Interviewer: The target is a cyclase from Micrococcales, possibly a single domain of it: MASSFTVITRARVPRERLFDLSLDIDAHLSSMSASEERAIEGVTAGGIGLGETVTWRARHFGIWFTMTVRIAELDRPRRFVDEQVRGPFRSFRHEHVFVDDSDGGTVMTDTITLASPVFGALAEQPILVPYLRRLIVERNRHLVDAR

The starting design is a 93-residue minibinder: MEKERTIVREMTEEDRRDPLALLVFYVIDDLYNEFGPDDFEAESYRLYRDEDGDLVIDAVIRRKSDDARFRYRFRLTRLDDGRFRLVIRERRE

Here is the predicted structure of the unmutated complex.
Amino acid sequence: MASSFTVITRARVPRERLFDLSLDIDAHLSSMSASEERAIEGVTAGGIGLGETVTWRARHFGIWFTMTVRIAELDRPRRFVDEQVRGPFRSFRHEHVFVDDSDGGTVMTDTITLASPVFGALAEQPILVPYLRRLIVERNRHLVDAR
Amino acid sequence: MEKERTIVREMTEEDRRDPLALLVFYVIDDLYNEFGPDDFEAESYRLYRDEDGDLVIDAVIRRKSDDARFRYRFRLTRLDDGRFRLVIRERRE
Repeated sequence: MASSFTVITRARVPRERLFDLSLDIDAHLSSMSASEERAIEGVTAGGIGLGETVTWRARHFGIWFTMTVRIAELDRPRRFVDEQVRGPFRSFRHEHVFVDDSDGGTVMTDTITLASPVFGALAEQPILVPYLRRLIVERNRHLVDAR
Repeated sequence: MEKERTIVREMTEEDRRDPLALLVFYVIDDLYNEFGPDDFEAESYRLYRDEDGDLVIDAVIRRKSDDARFRYRFRLTRLDDGRFRLVIRERRE
């Protein structure tokens, strides 16, 4: 059984720009500095496109994890999906949706669906999900502020 | 036969904030390193706090390649000196 959570972020940034920033490897690295994240394979700089992959190496709780994702779906500037193709989860899918807000801003919705290799939703929801949610909220704050 | 592994290190602020996530990430890492990504399945697990207040995960792991089963206990103790101790016991059934 997979676990899912959603983060909604409002930004005073046009939808097209926020969409492109969300696919920019350099902007992602700047937004995830707390985990010491690095892009080590695939598209390691600039914008990543449909069907392309990037391999992230990041540190959590003193442990280094490596995760390769592919951009599985892309409909600029409205929506894209990245999915784990190799990494520490049994499955991991991240949907990004961008909708115009009033006054030229954007509502960005991140929906993450995941399954761990050991735990079901009963452990994932109260333990993994809160931690991952904090990471996404922090990423989004940095991304919006970096405009 | 039983095997035992012990990890002791200083706790970071991240560890102190979320000791349950600390334990969960170590379980995932340990099993991934022991079996690889495709050769195990958790048949059952239990997460609880024992009588001493330590966080514990008990799990039964099936190795897919030969259907062997292993009982695991991951026990996380917060030490008085700012470190944690994680004891991992594994017994083949």

How does it sit?

Designer: Its second helix lies across a largely hydrophobic surface. The binder's Glu14, Ala21, Leu22 and Phe25 gather around the target's loop residue Phe61, while its Val24, Val27, Ile28 and Tyr45 meet Phe119 in another loop. Throughout, residues numbered 60 or higher are the target's, and lower ones the binder's. All structures and binding effects here come from computation, not measurement.

Interviewer: With that as the reference, is complex formation favoured or disfavoured by F25I?

Designer: Disfavoured, by prediction. In the second helix, Phe25 touches the target's His60, Phe61, Phe65, Leu128 and Tyr131. Isoleucine picks up Ile63 but loses His60, Leu128 and Tyr131. A broad ring probably spans this aromatic patch better than a short, branched chain.

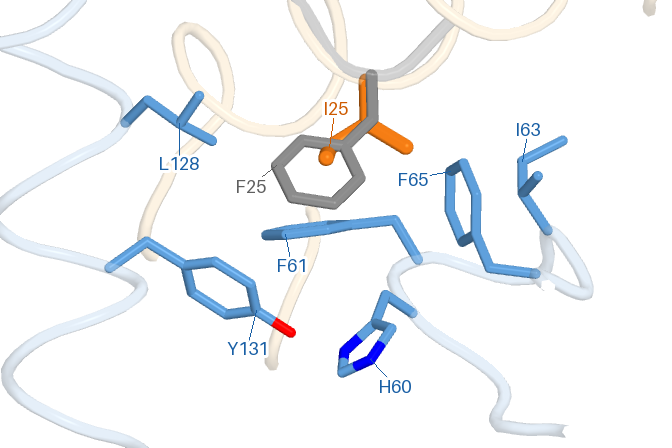
F25I near the target's His60, Phe61, Phe65, Leu128 and Tyr131, with the old side chain gray, the new orange and target residues blue. These views use one predicted model apiece and draw its polar contacts as dashes; a bond that most other predictions lack is treated as absent in the text.

Interviewer: Does a design with E14R and F40L hold onto the target as well as before?

Designer: No, it is predicted to hold less well. In the first helix, arginine loses Glu14's hydrogen bonds to Tyr131 and the Phe61 backbone. On the second strand, Leu40 keeps Pro117 but loses Val118. Either substitution could be responsible.

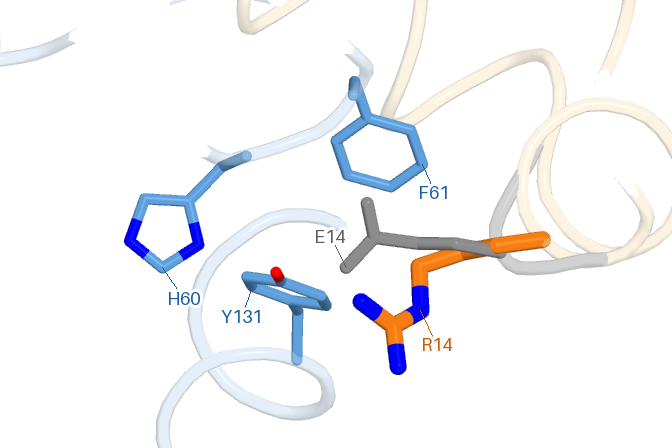
E14R beside the target's His60, Phe61 and Tyr131.

Interviewer: Are A21Y and F25M together predicted to strengthen or weaken binding?

Designer: To weaken it greatly. Tyr21 extends beyond alanine's Phe61 contact to Ile127 and Tyr131, while Met25 loses His60 and Leu128. Crowding at 21 or the missing ring at 25 might outweigh the added contacts.

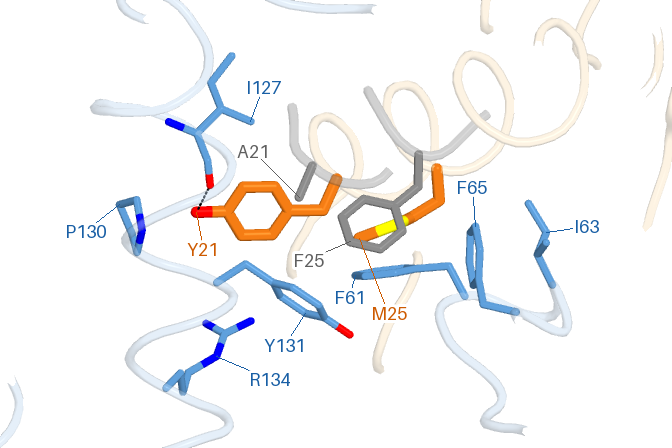
A21Y and F25M among the target's Phe61, Phe65, Ile127 and Tyr131.

Interviewer: I'm thinking about F25M with Y26E. Worth it?

Designer: Probably not; binding is predicted to fall sharply. Met25 keeps most of phenylalanine's partners, losing His60. Glu26 still touches Ile63, but sets a charge against that nonpolar side chain. Both helix positions lose a ring, and I can't separate their effects.

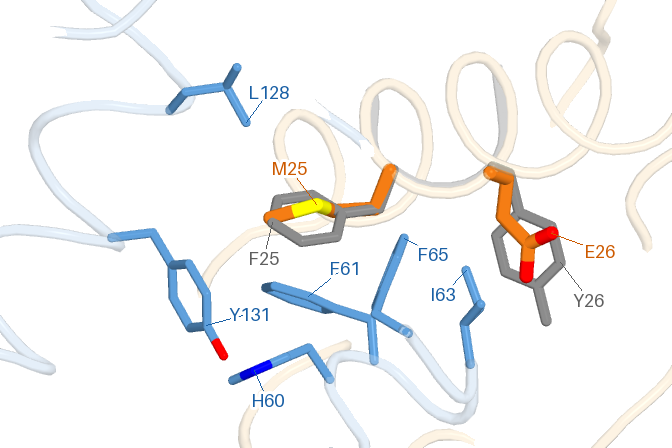
F25M and Y26E with the target's His60, Phe61, Ile63 and Phe65.

Interviewer: Should I prioritize D29P when choosing binders to make?

Designer: No, predicted binding drops steeply. Position 29 trades Ile63 for Phe65, and the binder's Val24 and Ile28 both lose Phe119. Proline cannot donate a backbone hydrogen bond, so it may distort the main binding helix.

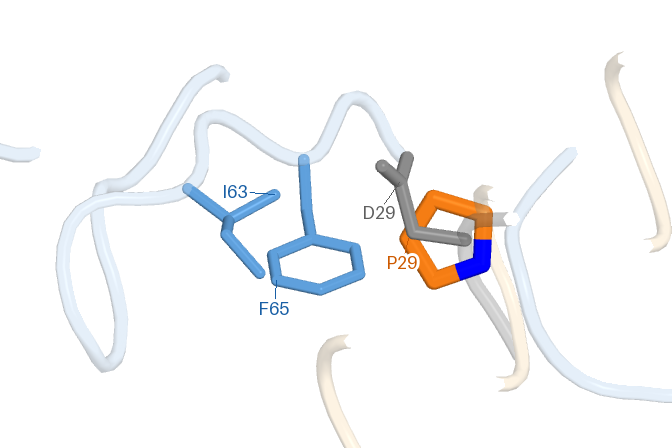
D29P near the target's Ile63 and Phe65.

Interviewer: Does L22I favour or disfavour the complex?

Designer: It strongly disfavours it in the model. Leu22 rests against Phe61, which isoleucine only grazes, and the binder's Leu31 and Phe40 lose Val118. Branching nearer the backbone probably gives the wrong shape at this helix position.

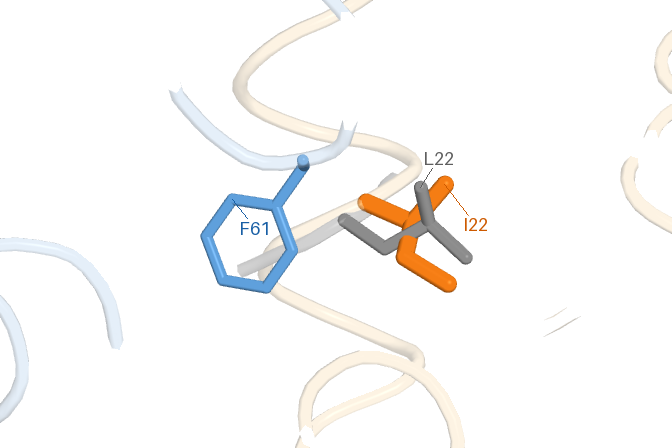
L22I next to the target's Phe61.

Interviewer: With L20Y and V24L, does the binder still hold on as well?

Designer: Yes, and even better by prediction, so this becomes the reference. Tyr20 keeps leucine's contact with Ile127. Leu24 keeps Phe119 and Ile127 but drops Leu128, and the binder's Asp29 gains Phe65. Larger side chains may cover this hydrophobic surface better, and leucine suits a helix better than valine, but neither substitution earns the credit alone.

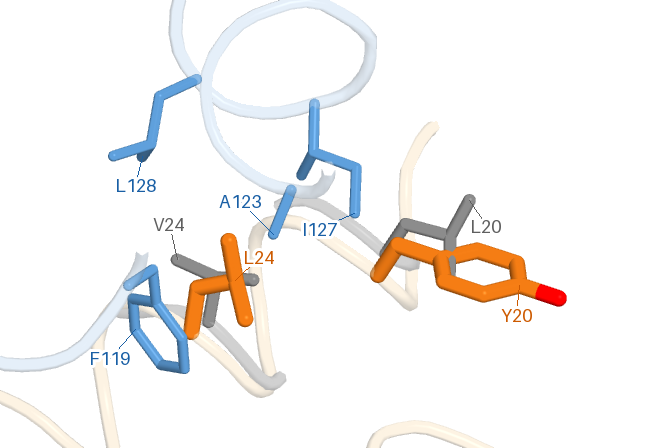
L20Y and V24L with the target's Phe119, Ala123, Ile127 and Leu128.

Interviewer: Is A21M expected to strengthen or weaken binding?

Designer: To weaken it greatly. Methionine reaches past Phe61 to Ile127, Leu128 and Tyr131, while the binder's Phe25 loses Leu128. Considered alongside the earlier tyrosine, this suggests that bulk here disturbs neighbouring packing, however many contacts it adds.

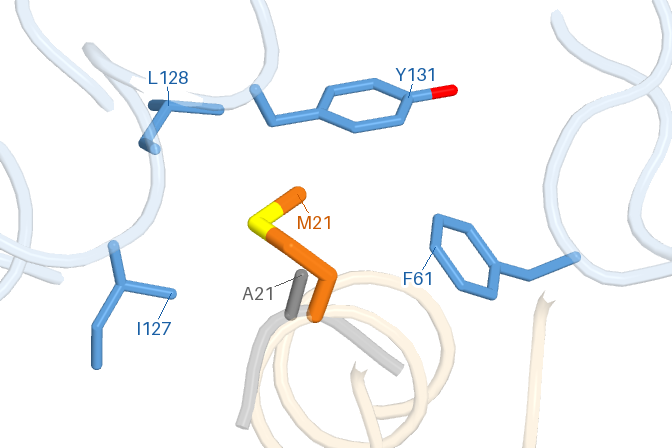
A21M among the target's Phe61, Ile127, Leu128 and Tyr131.

Interviewer: Would L24M be worth it?

Designer: Not for binding; little change is expected. Methionine keeps Phe119 and Ile127 and adds Ala123. Either flexible hydrophobic chain seems adequate, and the reference keeps leucine.

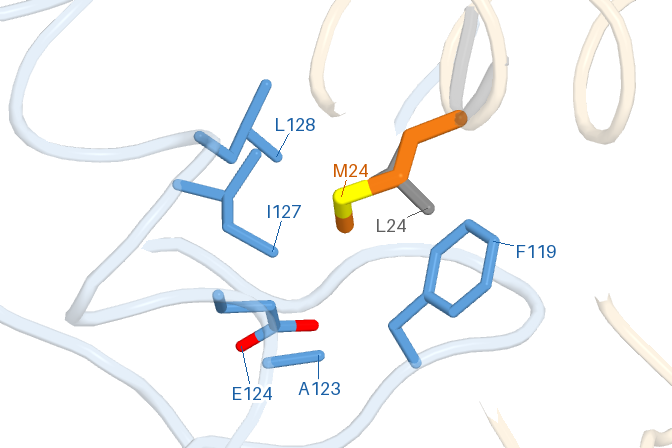
L24M with the target's Phe119, Ala123 and Ile127.

Interviewer: Should V27I be a priority?

Designer: Yes, predicted binding rises, making this the new reference. Val27, in the second helix, touches Val118 and Phe119; isoleucine keeps only Phe119. Elsewhere, the binder's Leu24 gains Ala123, Ala42 gains Phe119 and Arg17 gains Arg134, though Ile28 loses Phe119. The extra carbon may improve the seating, but the contacts don't settle it.

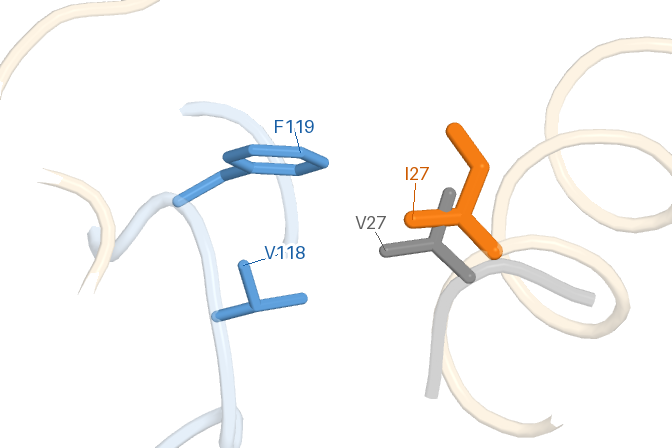
V27I beside the target's Val118 and Phe119.

Interviewer: Is complex formation favoured by E14Q with L31I?

Designer: No, it is computed to be disfavoured. Gln14 preserves glutamate's hydrogen bonds but lacks its charge. Further along, Leu31 only brushes Val118, and isoleucine has no lasting target contact. The binder's Arg17 also loses Arg134. These modest changes leave the cause unclear.

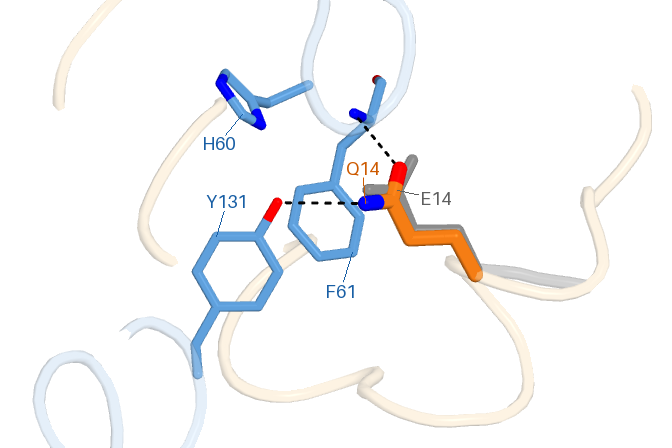
E14Q near the target's His60, Phe61 and Tyr131.

Interviewer: Does the design carrying E14G and Y32S hold on as well as the reference?

Designer: No, its predicted hold is far weaker. Gly14 loses the hydrogen bonds to Phe61 and Tyr131, and may loosen the first helix. Ser32, in the second helix, gives up tyrosine's packing against Pro88 and Pro117 and its hydrogen bond to the Pro88 backbone. Either loss could matter.

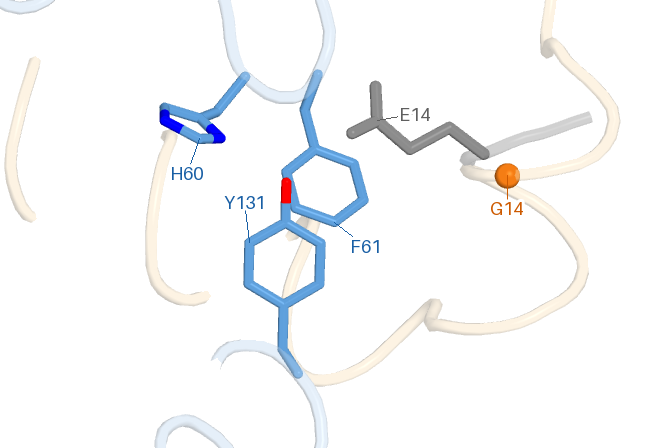
E14G with the target's His60, Phe61 and Tyr131.

Interviewer: Do Y45W and L47D strengthen or weaken predicted binding?

Designer: They weaken it. On the second strand, Trp45 keeps tyrosine's packing with Phe119 and Leu122 and its hydrogen bond to the Phe119 backbone. Asp47 still meets Leu122, but replaces a hydrophobic partner with a charged one. That mismatch is a plausible cost, as is tryptophan's bulk.

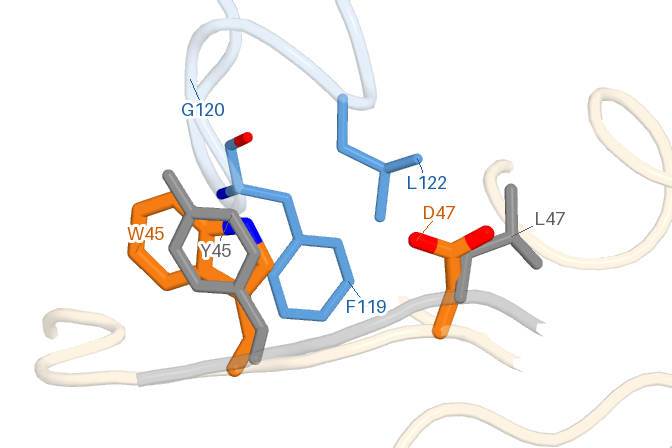
Y45W and L47D by the target's Phe119, Gly120 and Leu122.

Interviewer: What about Y32T with Y45E? Worth it?

Designer: Probably, yes. A gain in binding is predicted, and this becomes the reference. Thr32 loses Pro88 and Pro117, while Glu45 still touches Phe119 but loses Leu122 and the hydrogen bond. Those losses don't explain the gain. Evidently neither tyrosine is indispensable, which hints that glycine mattered in the E14G and Y32S design.

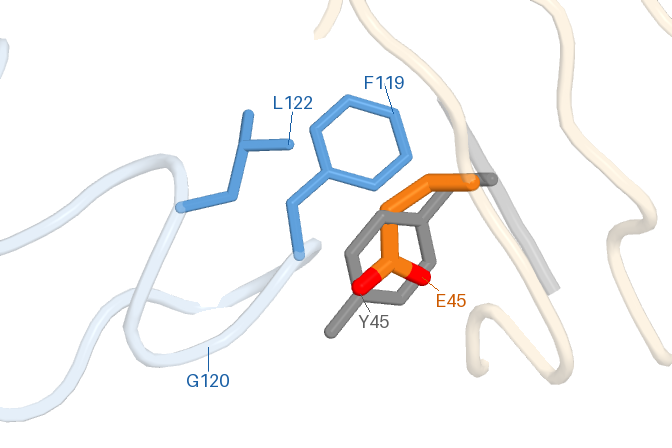
Y45E near the target's Phe119, Gly120 and Leu122.

Interviewer: Should I prioritize D18Y?

Designer: No, predicted binding falls. Asp18, in the loop between the helices, touches Phe61 and forms a salt bridge with Arg134. Tyrosine replaces that bridge with packing against Pro130, Tyr131 and Arg134, while the binder's Leu24 loses Ala123 and Ile27 loses Phe119. The ring may nudge the helix out of place.

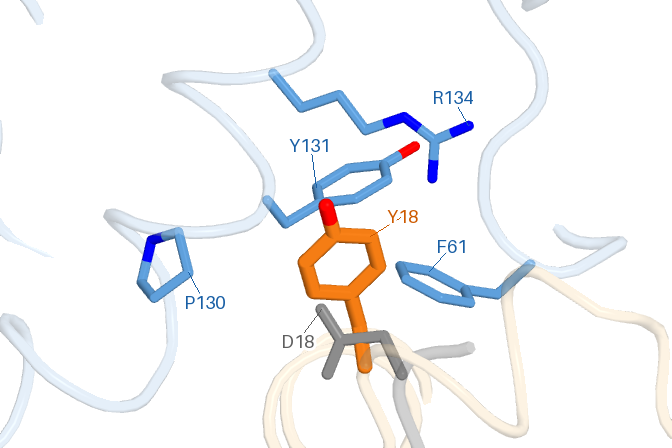
D18Y among the target's Phe61, Pro130, Tyr131 and Arg134.

Interviewer: Is the complex favoured or disfavoured by E14H with L31Y?

Designer: Strongly disfavoured, the model says. His14 keeps the hydrogen bond to Tyr131 but loses the one to the Phe61 backbone. Tyr31 sits more fully against Val118 than leucine does, and the binder's Leu47 loses Leu122. The missing bond or the added bulk could be responsible.

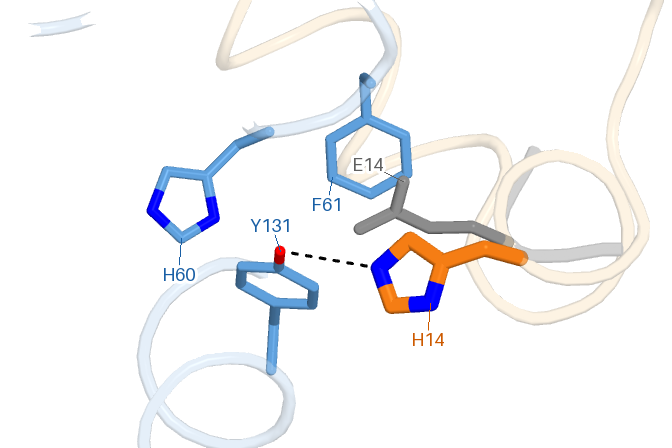
E14H beside the target's His60, Phe61 and Tyr131.

Interviewer: Does the D18L variant hold on as well as before?

Designer: Yes, about as well by prediction, so the reference stays. Leucine keeps Phe61 and loses the salt bridge with Arg134. That bridge therefore looks dispensable, and tyrosine's penalty more likely reflects its size or shape.

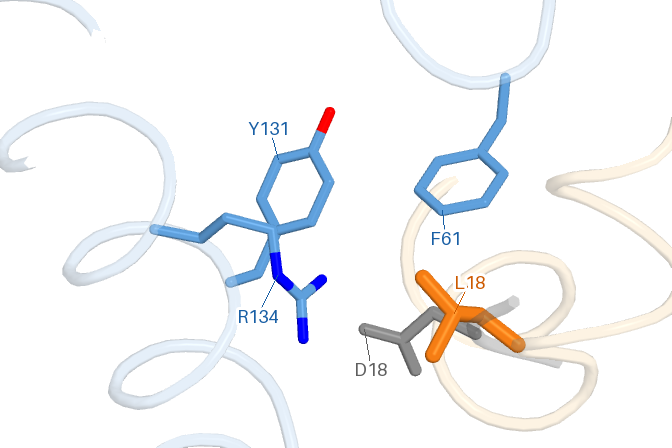
D18L with the target's Phe61, Tyr131 and Arg134.

Interviewer: Which design is best overall?

Designer: The one carrying L20Y, V24L, V27I, Y32T and Y45E: MEKERTIVREMTEEDRRDPYALLLFYIIDDLTNEFGPDDFEAESERLYRDEDGDLVIDAVIRRKSDDARFRYRFRLTRLDDGRFRLVIRERRE

It is predicted to bind far better than the start, with a confidently modelled interface.

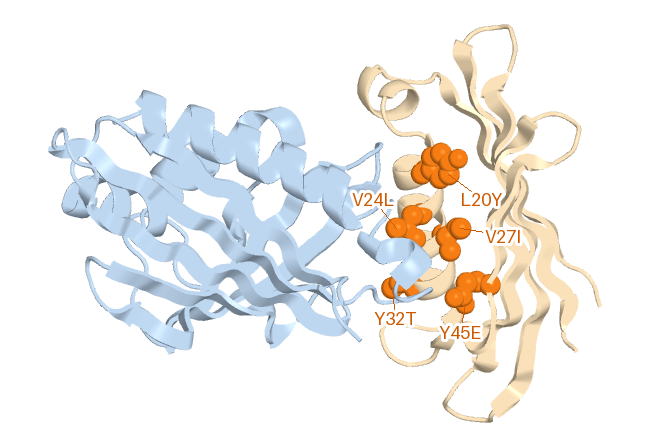
The whole final complex, with the target pale blue, the binder pale orange and side chains that differ from the start as orange spheres.

Interviewer: So what does this target want from a binder?

Designer: The predictions favour a helix that fits both hydrophobic patches. Around the target's Phe61, they favour small Ala21, leucine at 22 and an aromatic Phe25. They also lean toward Glu14 with its hydrogen bonds, though it is only ever replaced alongside another substitution. Position 18 accepts aspartate or leucine.

Around the target's Phe119 and Ile127, they favour isoleucine at 27 and leucine or methionine at 24, alongside Tyr20. Thr32 and Glu45 are favoured as a pair, for unclear reasons.

They argue against proline at 29, bulk at 21, isoleucine at 22 or 25 and tyrosine at 18, and more tentatively against acids facing the target's Ile63 or Leu122. Here, additional contacts do not by themselves bring better predicted binding.